# Edits to a minibinder against a bacterial GNAT family acetyltransferase

The target is a bacterial GNAT family acetyltransferase.

Target sequence: MDIREAIAADRESAVALWHAAGLVADHNPPGADFDRAVASPQSAVLLGEIAGALAASCMVGDDGHRGWVYYVSADPSRPREGLGRQIMDAAAKWLKDRGCRKAMLMVRPTNTKVLGFYEGIEWEAEERSIFVKWLHPKFPDSQDT

Starting binder sequence: MKIELKKITMYQSDGEVYAMIRLDVDGETRLFGAAVPASEVESPTEAALKLYLKALKKAREEQ

Modelled complex:
Amino acid sequence: MDIREAIAADRESAVALWHAAGLVADHNPPGADFDRAVASPQSAVLLGEIAGALAASCMVGDDGHRGWVYYVSADPSRPREGLGRQIMDAAAKWLKDRGCRKAMLMVRPTNTKVLGFYEGIEWEAEERSIFVKWLHPKFPDSQDT
Amino acid sequence: MKIELKKITMYQSDGEVYAMIRLDVDGETRLFGAAVPASEVESPTEAALKLYLKALKKAREEQ
């Protein structure tokens, strides 16, 4: 799988793949996330291609303390081809090459398939409480989610 | 060049309709992504057609 950084023209393909992998929450603006990630020298969207065809993607960023990985996606019709491992290795390399010492991501504790995936590629689980504050309304008319 | 539509799955978020489109191009399966503003389509059928045509254009440009 060939890895490259996305450019603006890749927006539709990357965001469509993030949707197909089930990684877009209703309150997130994935297009705006893509645009911000591509525009900053501290972040990128990575694309994995096989023979020029889209196969995987993720978003990476360094906040000055930690590296973070979001939207980890692989072609859902290509299970068990190592695509998830390859895009995660590319994310770790991208961050390491920029001096990042630790890369992190978040997984809901109820998502046992995804937890098993990260353990299977030798990422370590750490127990932490995550505290959030909504800085803009989540949804004007929605119930708590 | 022979192109066959195998699957199209559509998603709506943030005022856009996104699609993952699976095409066979000369017998080799390829995955394409595309989007169209939700305001520019009046039905799921119109959205699917526009999104498929965008994927078809990309497939031809990659040859």
């Amino acid at each position: 799988m060939d890895i490259r950084e996305a450019i603006a023209a890749d927006r539709e393909s990357a965001v469509a793949l993030w949707h197909a992998a089930g990684l877009v929450a209703d309150h997130n603006p994935p297009g705006a996330d893509f645009d911000r990630a591509v525009a900053s020298p501290q972040s990128a969207v990575l694309l994995g291609e096989i023979a020029g065809a889209l196969a995987a993607s993720c978003m990476v960023g360094d906040d000055g303390h930690r590296g973070w990985v979001y939207y980890v996606s692989a072609d859902p019709s290509r299970p068990r081809e190592g695509l998830g491992r390859q895009i995660m290795d590319a994310a770790a390399k991208w961050l390491k090459d920029r001096g990042c010492r630790k890369a992190m991501l978040m997984v809901r504790p109820t998502n046992t398939k995804v937890l098993g995936f990260y353990e299977g590629i030798e990422w370590e689980a750490e127990e932490r409480s995550i505290f959030v504050k909504w800085l803009h309304p989540k949804f004007p008319d929605s119930q708590d989610t | 060049m022979k192109i066959e539509l195998k699957k199209i799955t559509m998603y709506q978020s943030d005022g856009e309709v996104y699609a993952m489109i699976r095409l066979d191009v000369d017998g080799e399966t390829r995955l394409f992504g595309a989007a169209v503003p939700a305001s520019e389509v009046e039905s799921p059928t119109e959205a699917a057609l526009k999104l498929y045509l965008k994927a078809l254009k990309k497939a031809r440009e990659e040859q």

All structures and binding effects described here are predicted by computation, and none has been measured in a laboratory.

## Y18W and R30K

The mutant with Y18W and R30K is predicted to bind less tightly than the reference, the best design so far, which here is the starting binder. In the reference, binder Tyr18 on strand 2 rests against target Val15, Ala16 and His19, and binder Arg30 on strand 3 meets target Ala53. The mutant cannot be placed reliably on the target, so its contacts offer no explanation. Neither edit is kept.

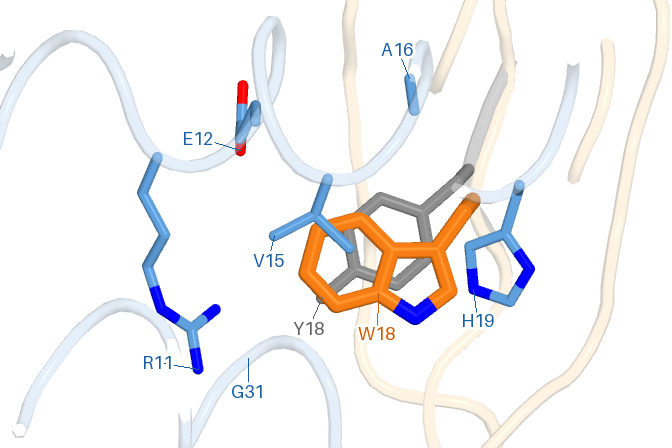
Y18W near target Val15, Ala16 and His19, with the old side chain gray, the new one orange and target residues blue. Here and below, any dashes link polar atoms that lie close in one sampled model; the text goes by what most predictions agree on, which may be fewer bonds.

## A35Y

The binder carrying A35Y is predicted to underperform the reference by a wide margin. Binder Ala35 on strand 3 lies against target Glu12, and with tyrosine there, no dependable bound arrangement emerges. A phenol ring probably needs more room than this site offers. Alanine stays.

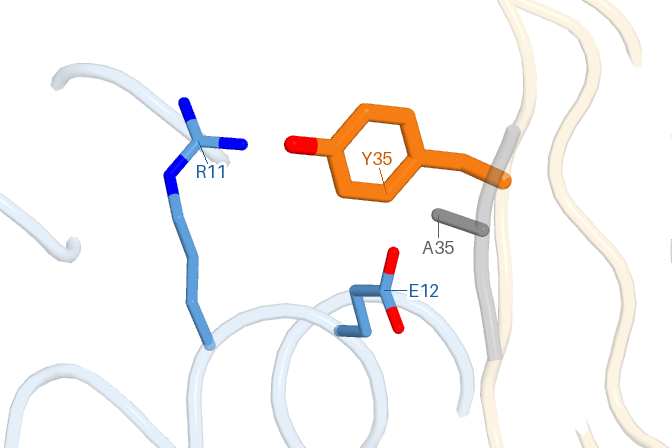
A35Y beside target Arg11 and Glu12.

## L31R

Against the reference, the L31R mutant roughly ties on predicted affinity. Binder Leu31 on strand 3 touches target Asp75, whereas arginine touches target Ser77. Binder Arg22 loses its salt bridge to Asp75 and its hydrogen bond to Ser77, and binder Arg30 leaves target Ala53. The contacts do not explain why these losses cost so little. Leucine is retained.

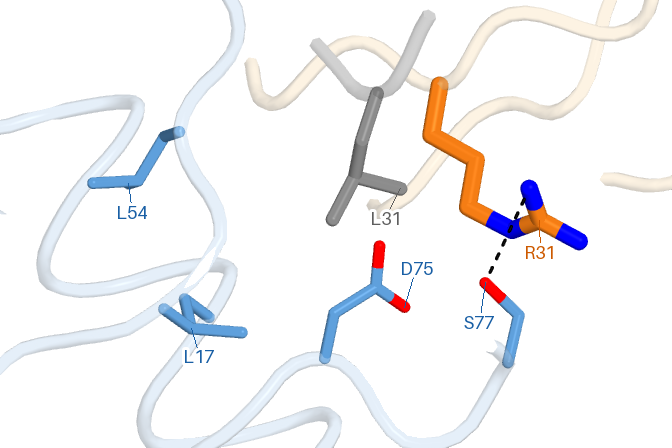
L31R among target Leu17, Leu54, Asp75 and Ser77.

## T29S

For T29S, the predicted binding is improved relative to the reference. Binder Thr29 on strand 3 only grazes target Arg78, and serine, which keeps the hydroxyl but lacks the methyl group, makes no lasting contact with the target. No new interaction accounts for the gain. T29S enters the reference.

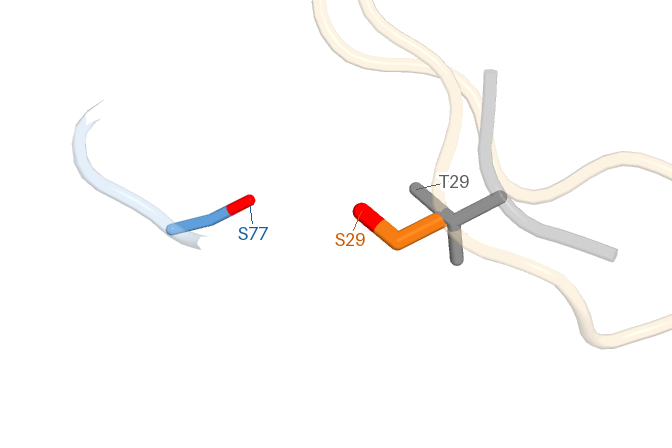
T29S near target Ser77.

## R30H and E62Q

According to the prediction, the mutant with R30H and E62Q binds better than the reference. Binder His30 leans on target Ala53, as arginine did. On the binder helix, Glu62 hardly reached target Gly52, but Gln62 hydrogen-bonds to its backbone, plausibly because an amide can donate a hydrogen bond where a carboxylate cannot. A hydrogen bond also appears between the backbones of binder Leu31 and target Leu54. Both edits are carried forward, though their contributions cannot be separated.

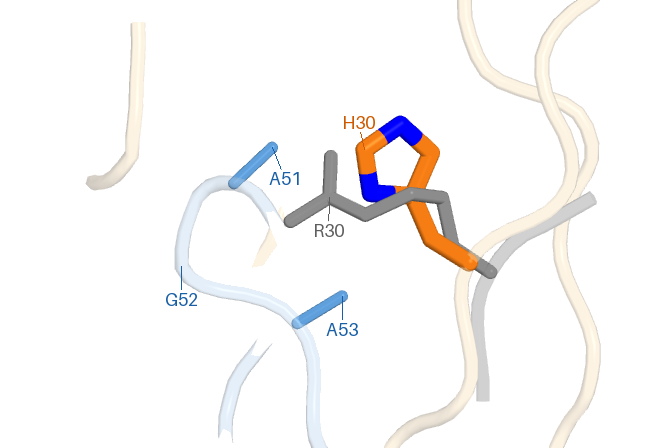
R30H beside target Ala51, Gly52 and Ala53.

## G33E

If G33E is made, the binder is expected to bind far worse than the reference. The backbone of binder Gly33 on strand 3 hydrogen-bonds to target Ser13, and the mutant has no credible docked position. The strand probably runs too close to the target helix here to admit a long, charged side chain. Glycine stays.

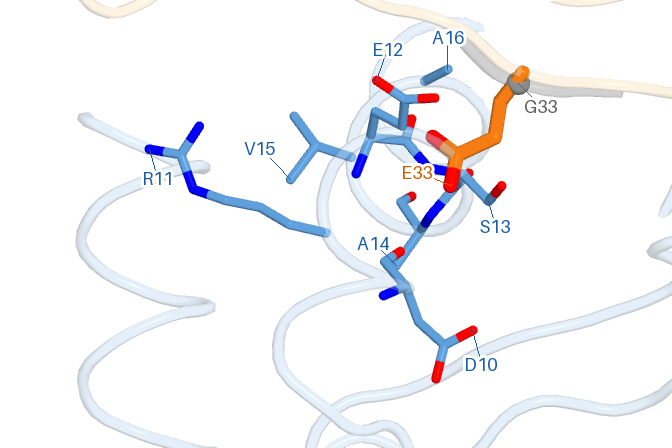
G33E laid onto the earlier design's pose, alongside target Asp10 through Ala16.

## D14E

The complex between the target and the D14E mutant is predicted to be tighter than the reference complex. Binder Asp14, in a loop, touches target Pro29 and hydrogen-bonds to the backbone of target Gly31. Glutamate keeps these contacts, spreads onto target Pro30 and Gly31, and adds a hydrogen bond to the backbone of target Ala32, while binder Ser13 loses contact with Pro30. The extra methylene likely helps the carboxylate reach the backbone amides at the start of this target helix. D14E joins the reference.

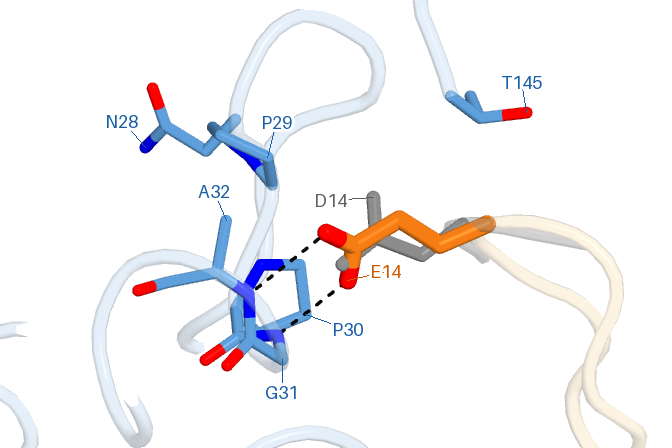
D14E with target Pro29, Pro30, Gly31 and Ala32.

## Y18W

Carrying Y18W as its only new edit, the binder falls far short of the reference in predicted binding. Binder Tyr18 now hydrogen-bonds to target Arg11 and lies across target Glu12, Val15, Ala16 and His19. The mutant yields no trustworthy complex. Tryptophan is bulkier and lacks the hydroxyl, and either difference could spoil the fit. Tyrosine is retained.

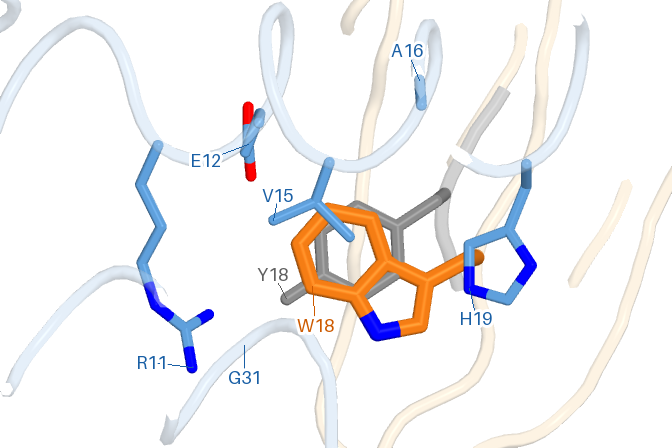
Y18W amid target Arg11, Glu12, Val15, Ala16 and His19.

## R22E and A35E

Against the reference, the mutant with R22E and A35E loses heavily on predicted affinity. Binder Arg22 on strand 2 pairs with target Asp75 and hydrogen-bonds to target Ser77, while binder Ala35 meets target Glu12 through packing and a backbone hydrogen bond. The mutant's placement is uncertain. Each edit would bring a negative charge near an acidic target residue, and Glu35 may also be too large. Both are discarded.

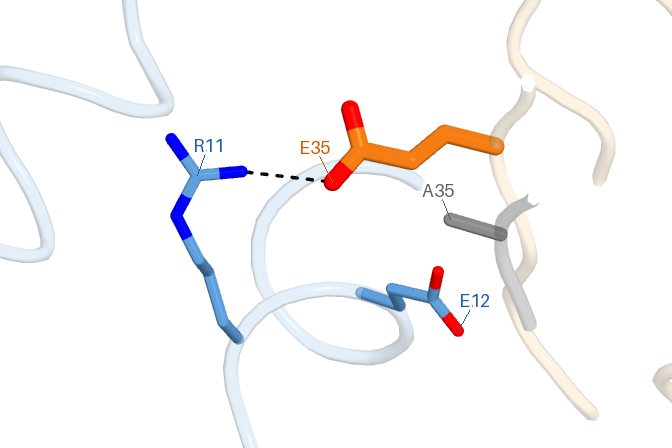
A35E next to target Arg11 and Glu12.

## K54R and K58L

For K54R with K58L, the computed binding is greatly weakened relative to the reference. Both lysines, on the binder helix, form salt bridges with target Glu12, and Lys58 also hydrogen-bonds to target Ser13. Arg54 preserves its bridge, but Leu58 makes no persistent contact. Backbone hydrogen bonds from binder Ser29 to target Arg78 and from binder Leu31 to target Leu54 also vanish. Losing Lys58 is the likelier cause, although it is not tested alone. Both lysines stay.

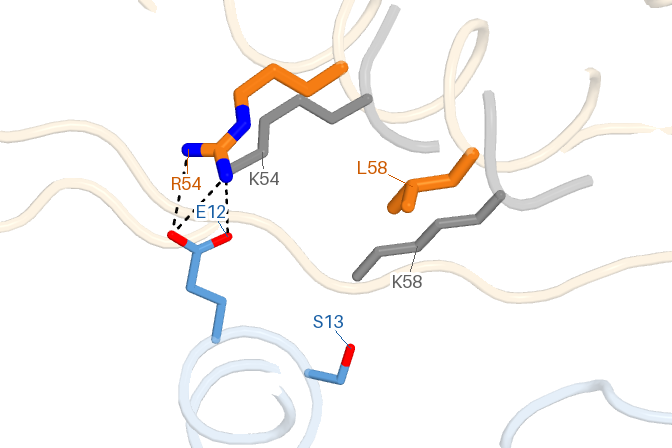
K54R and K58L with target Glu12 and Ser13.

## L31M and Q62T

According to the prediction, the mutant with L31M and Q62T binds better than the reference. Binder Met31 gives up leucine's backbone hydrogen bond to target Leu54, but nestles against target Leu17, Leu54 and Ala55 as well as Asp75. Binder Thr62 still touches target Gly52, without glutamine's hydrogen bond. Broader nonpolar packing by the flexible methionine may outweigh the lost bonds, but the gain belongs to the pair. Both edits enter the reference.

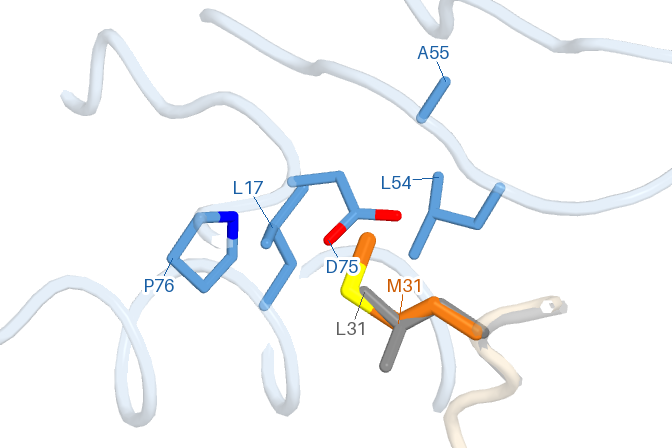
L31M among target Leu17, Leu54, Ala55 and Asp75.

## E14I

If E14I is made, binding is expected to be much worse than in the reference. Binder Ile14 touches target His27, Asn28 and Pro29, but its side chain cannot replace glutamate's hydrogen bonds to the backbone of target Gly31 and Ala32. Binder Tyr18, Ser29 and His30 also lose contacts, and a new salt bridge between binder Glu16 and target Arg11 does not compensate. The site appears to favor a hydrogen-bond acceptor, and glutamate stays.

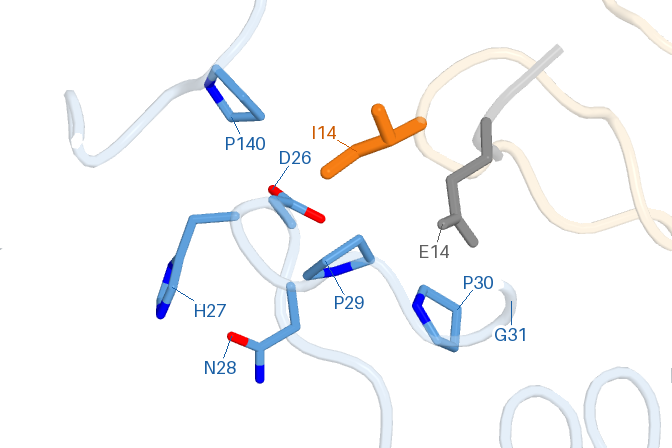
E14I near target His27, Asn28, Pro29, Pro30 and Gly31.

## S29G

The complex between the target and the S29G mutant is modelled as less tight than the reference complex. Serine and glycine at binder position 29 make the same backbone hydrogen bond to target Arg78, so the contacts leave the loss unexplained. Glycine may make strand 3 more flexible. Serine is kept.

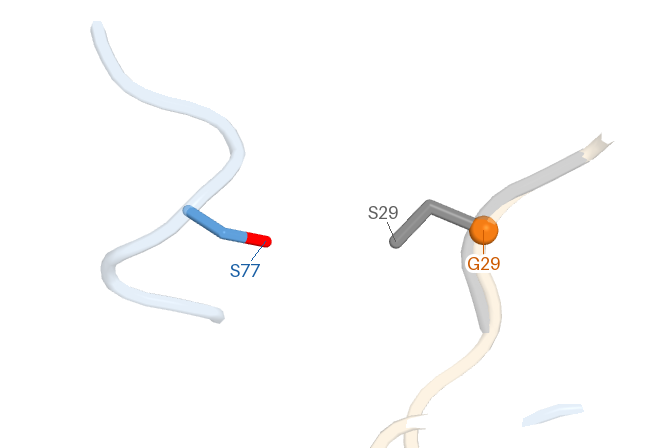
S29G near target Ser77.

## M31F and A35K

The binder carrying M31F and A35K is predicted to underperform the reference severely. The edits replace binder Met31, settled against target Leu17, Leu54, Ala55 and Asp75, and binder Ala35, close against target Glu12. No reliable complex results. Lysine would complement the charge of Glu12, but its length, the rigid phenylalanine ring or both may crowd the interface. Neither edit is kept.

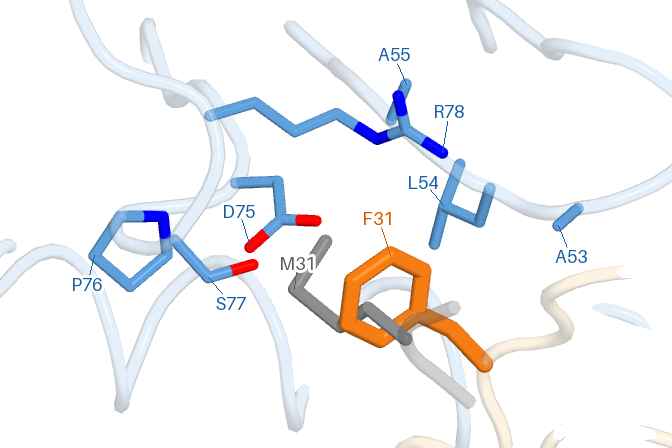
M31F beside target Leu54, Ala55, Asp75 and Ser77.

## A35Y in the current reference

Against the current reference, the A35Y mutant loses by a large margin on predicted affinity. Binder Ala35 holds target Glu12 by close packing and a backbone hydrogen bond, and tyrosine again leaves the binding geometry unresolved. The edits adopted since the earlier attempt have apparently made no room for a ring. Alanine remains.

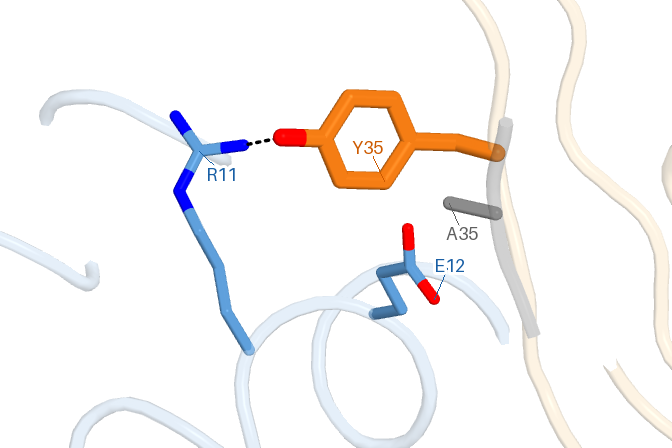
A35Y with target Arg11 and Glu12.

## Y11H and F32S

For Y11H with F32S, predicted binding is much weaker than in the reference. Binder Tyr11 on strand 1 covers target His19 and Ala20, whereas histidine reaches only His19. Binder Phe32 on strand 3 rests on target Ala53, a contact that serine loses. Binder Arg22, Ser29 and Met31 also lose interactions with target Asp75, Arg78 and Leu54, respectively. Reduced packing from either smaller side chain could be responsible, and both edits are dropped.

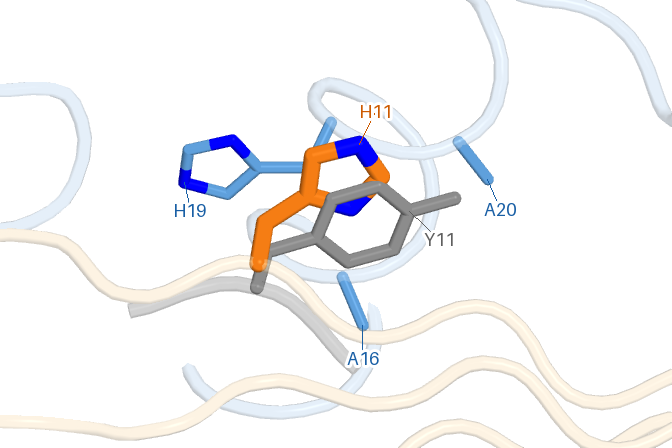
Y11H near target Ala16, His19 and Ala20.

## R22L and M31W

According to the prediction, the mutant with R22L and M31W binds far worse than the reference. Binder Leu22 forfeits arginine's bonds to target Asp75 and Ser77. Binder Trp31 hydrogen-bonds to those residues instead, but abandons methionine's packing with target Leu17, Leu54 and Ala55. Binder Tyr18, Ser29 and His30 lose contacts too. Arginine and methionine together seem to serve this part-polar, part-hydrophobic surface better, and both stay.

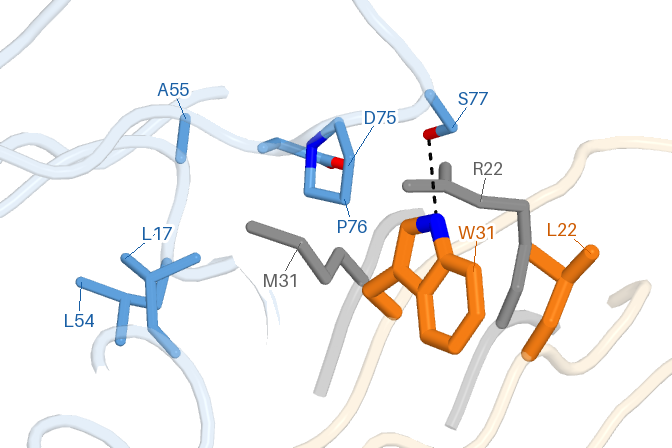
M31W and R22L among target Leu17, Leu54, Ala55, Asp75 and Ser77.

## A34K

If A34K is made, the binder is expected to bind far worse than the reference. Binder Ala34 on strand 3 only brushes target Glu12 and Ala16, yet the lysine mutant finds no convincing position on the target. Such faint contacts do not explain the loss; a long, charged side chain may disturb the binder's own packing or its approach to the target. Alanine is retained.

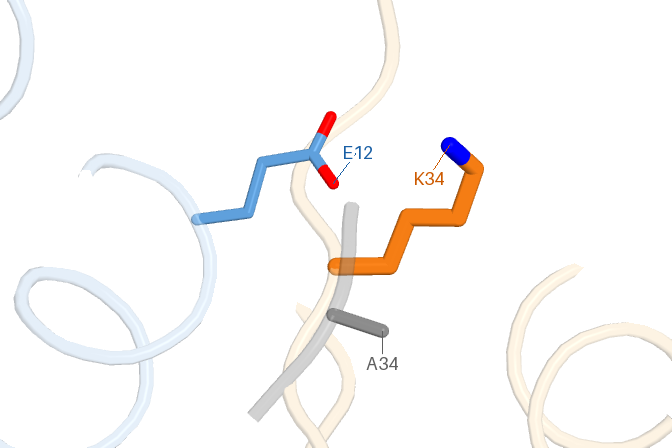
A34K near target Glu12.

## E14D and Y18W

The complex between the target and the mutant with E14D and Y18W is predicted to be much less tight than the reference complex. Binder Asp14 keeps its contacts with target Pro29 and Ala32 but loses Pro30 and Gly31. Binder Trp18 touches target Glu12, Val15, His19 and Gly31, without tyrosine's hydrogen bond to target Arg11 or its contact with target Ala16. Binder Ser29, His30 and Met31 shed contacts, although binder Glu16 gains a salt bridge to Arg11. The result agrees with the single edits at both positions, and neither edit is adopted.

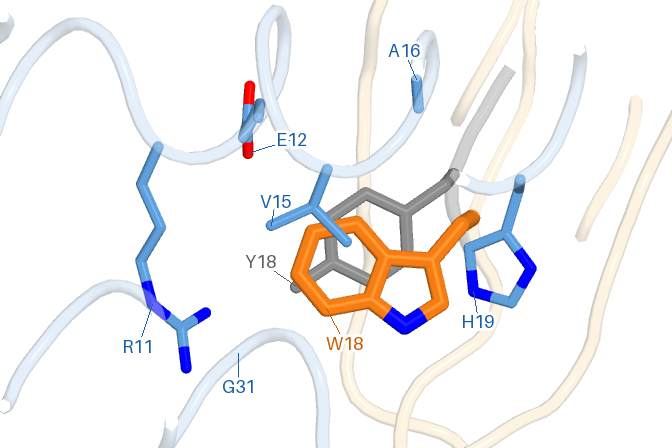
Y18W with target Arg11, Glu12, Val15, Ala16, His19 and Gly31.

## The design with T29S, R30H, D14E, L31M and E62T

The best design overall carries T29S, R30H, D14E, L31M and E62T, the last reached by way of glutamine. It is predicted to bind far better than the starting binder, and its interface is modelled with confidence.

Final binder sequence: MKIELKKITMYQSEGEVYAMIRLDVDGESHMFGAAVPASEVESPTEAALKLYLKALKKARETQ

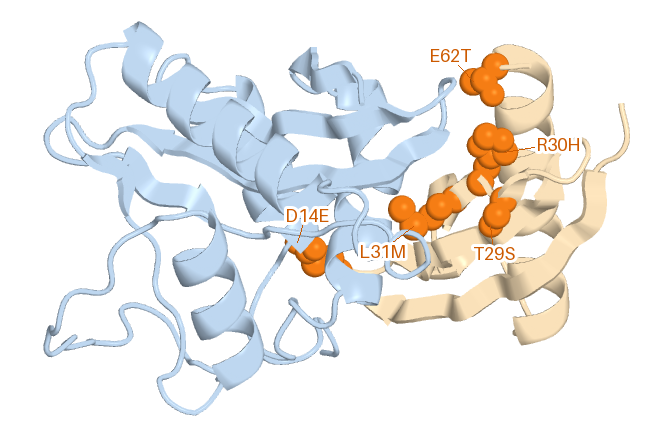
The whole final complex, with the target pale blue, the binder pale orange and the side chains that differ from the start as orange spheres.

## What the target wants from a binder

Along the target helix from Arg11 to Ala20, the predictions favor a packing surface of binder Tyr11, Tyr18 and Met20, with tyrosine preferred over tryptophan at position 18. Binder positions 33 to 35 do best with their small glycine and alanines, since every larger residue tried there accompanies a large predicted loss.

The favored design meets the target's acidic residues with positive charge: binder Lys54 and Lys58 at target Glu12, and binder Arg22 at target Asp75, although one mutant loses that last bridge at little predicted cost. The target backbone at Gly31 and Ala32 is best served by glutamate at binder position 14, ahead of the shorter aspartate and the nonpolar isoleucine. Serine is preferred at binder position 29, for reasons the contacts do not reveal. Flexible binder Met31 suits the hydrophobic patch of target Leu17, Leu54 and Ala55, and binder His30, Phe32 and Thr62 cover target Gly52 and Ala53, though support for these choices comes from paired edits.

The predictions argue most clearly against enlarging binder positions 18 and 33 to 35, and against shortening or removing the acid at 14. With less certainty, they also disfavor aromatic rings at 31, smaller side chains at 11 and 32, and loss of positive charge at 22 or 58.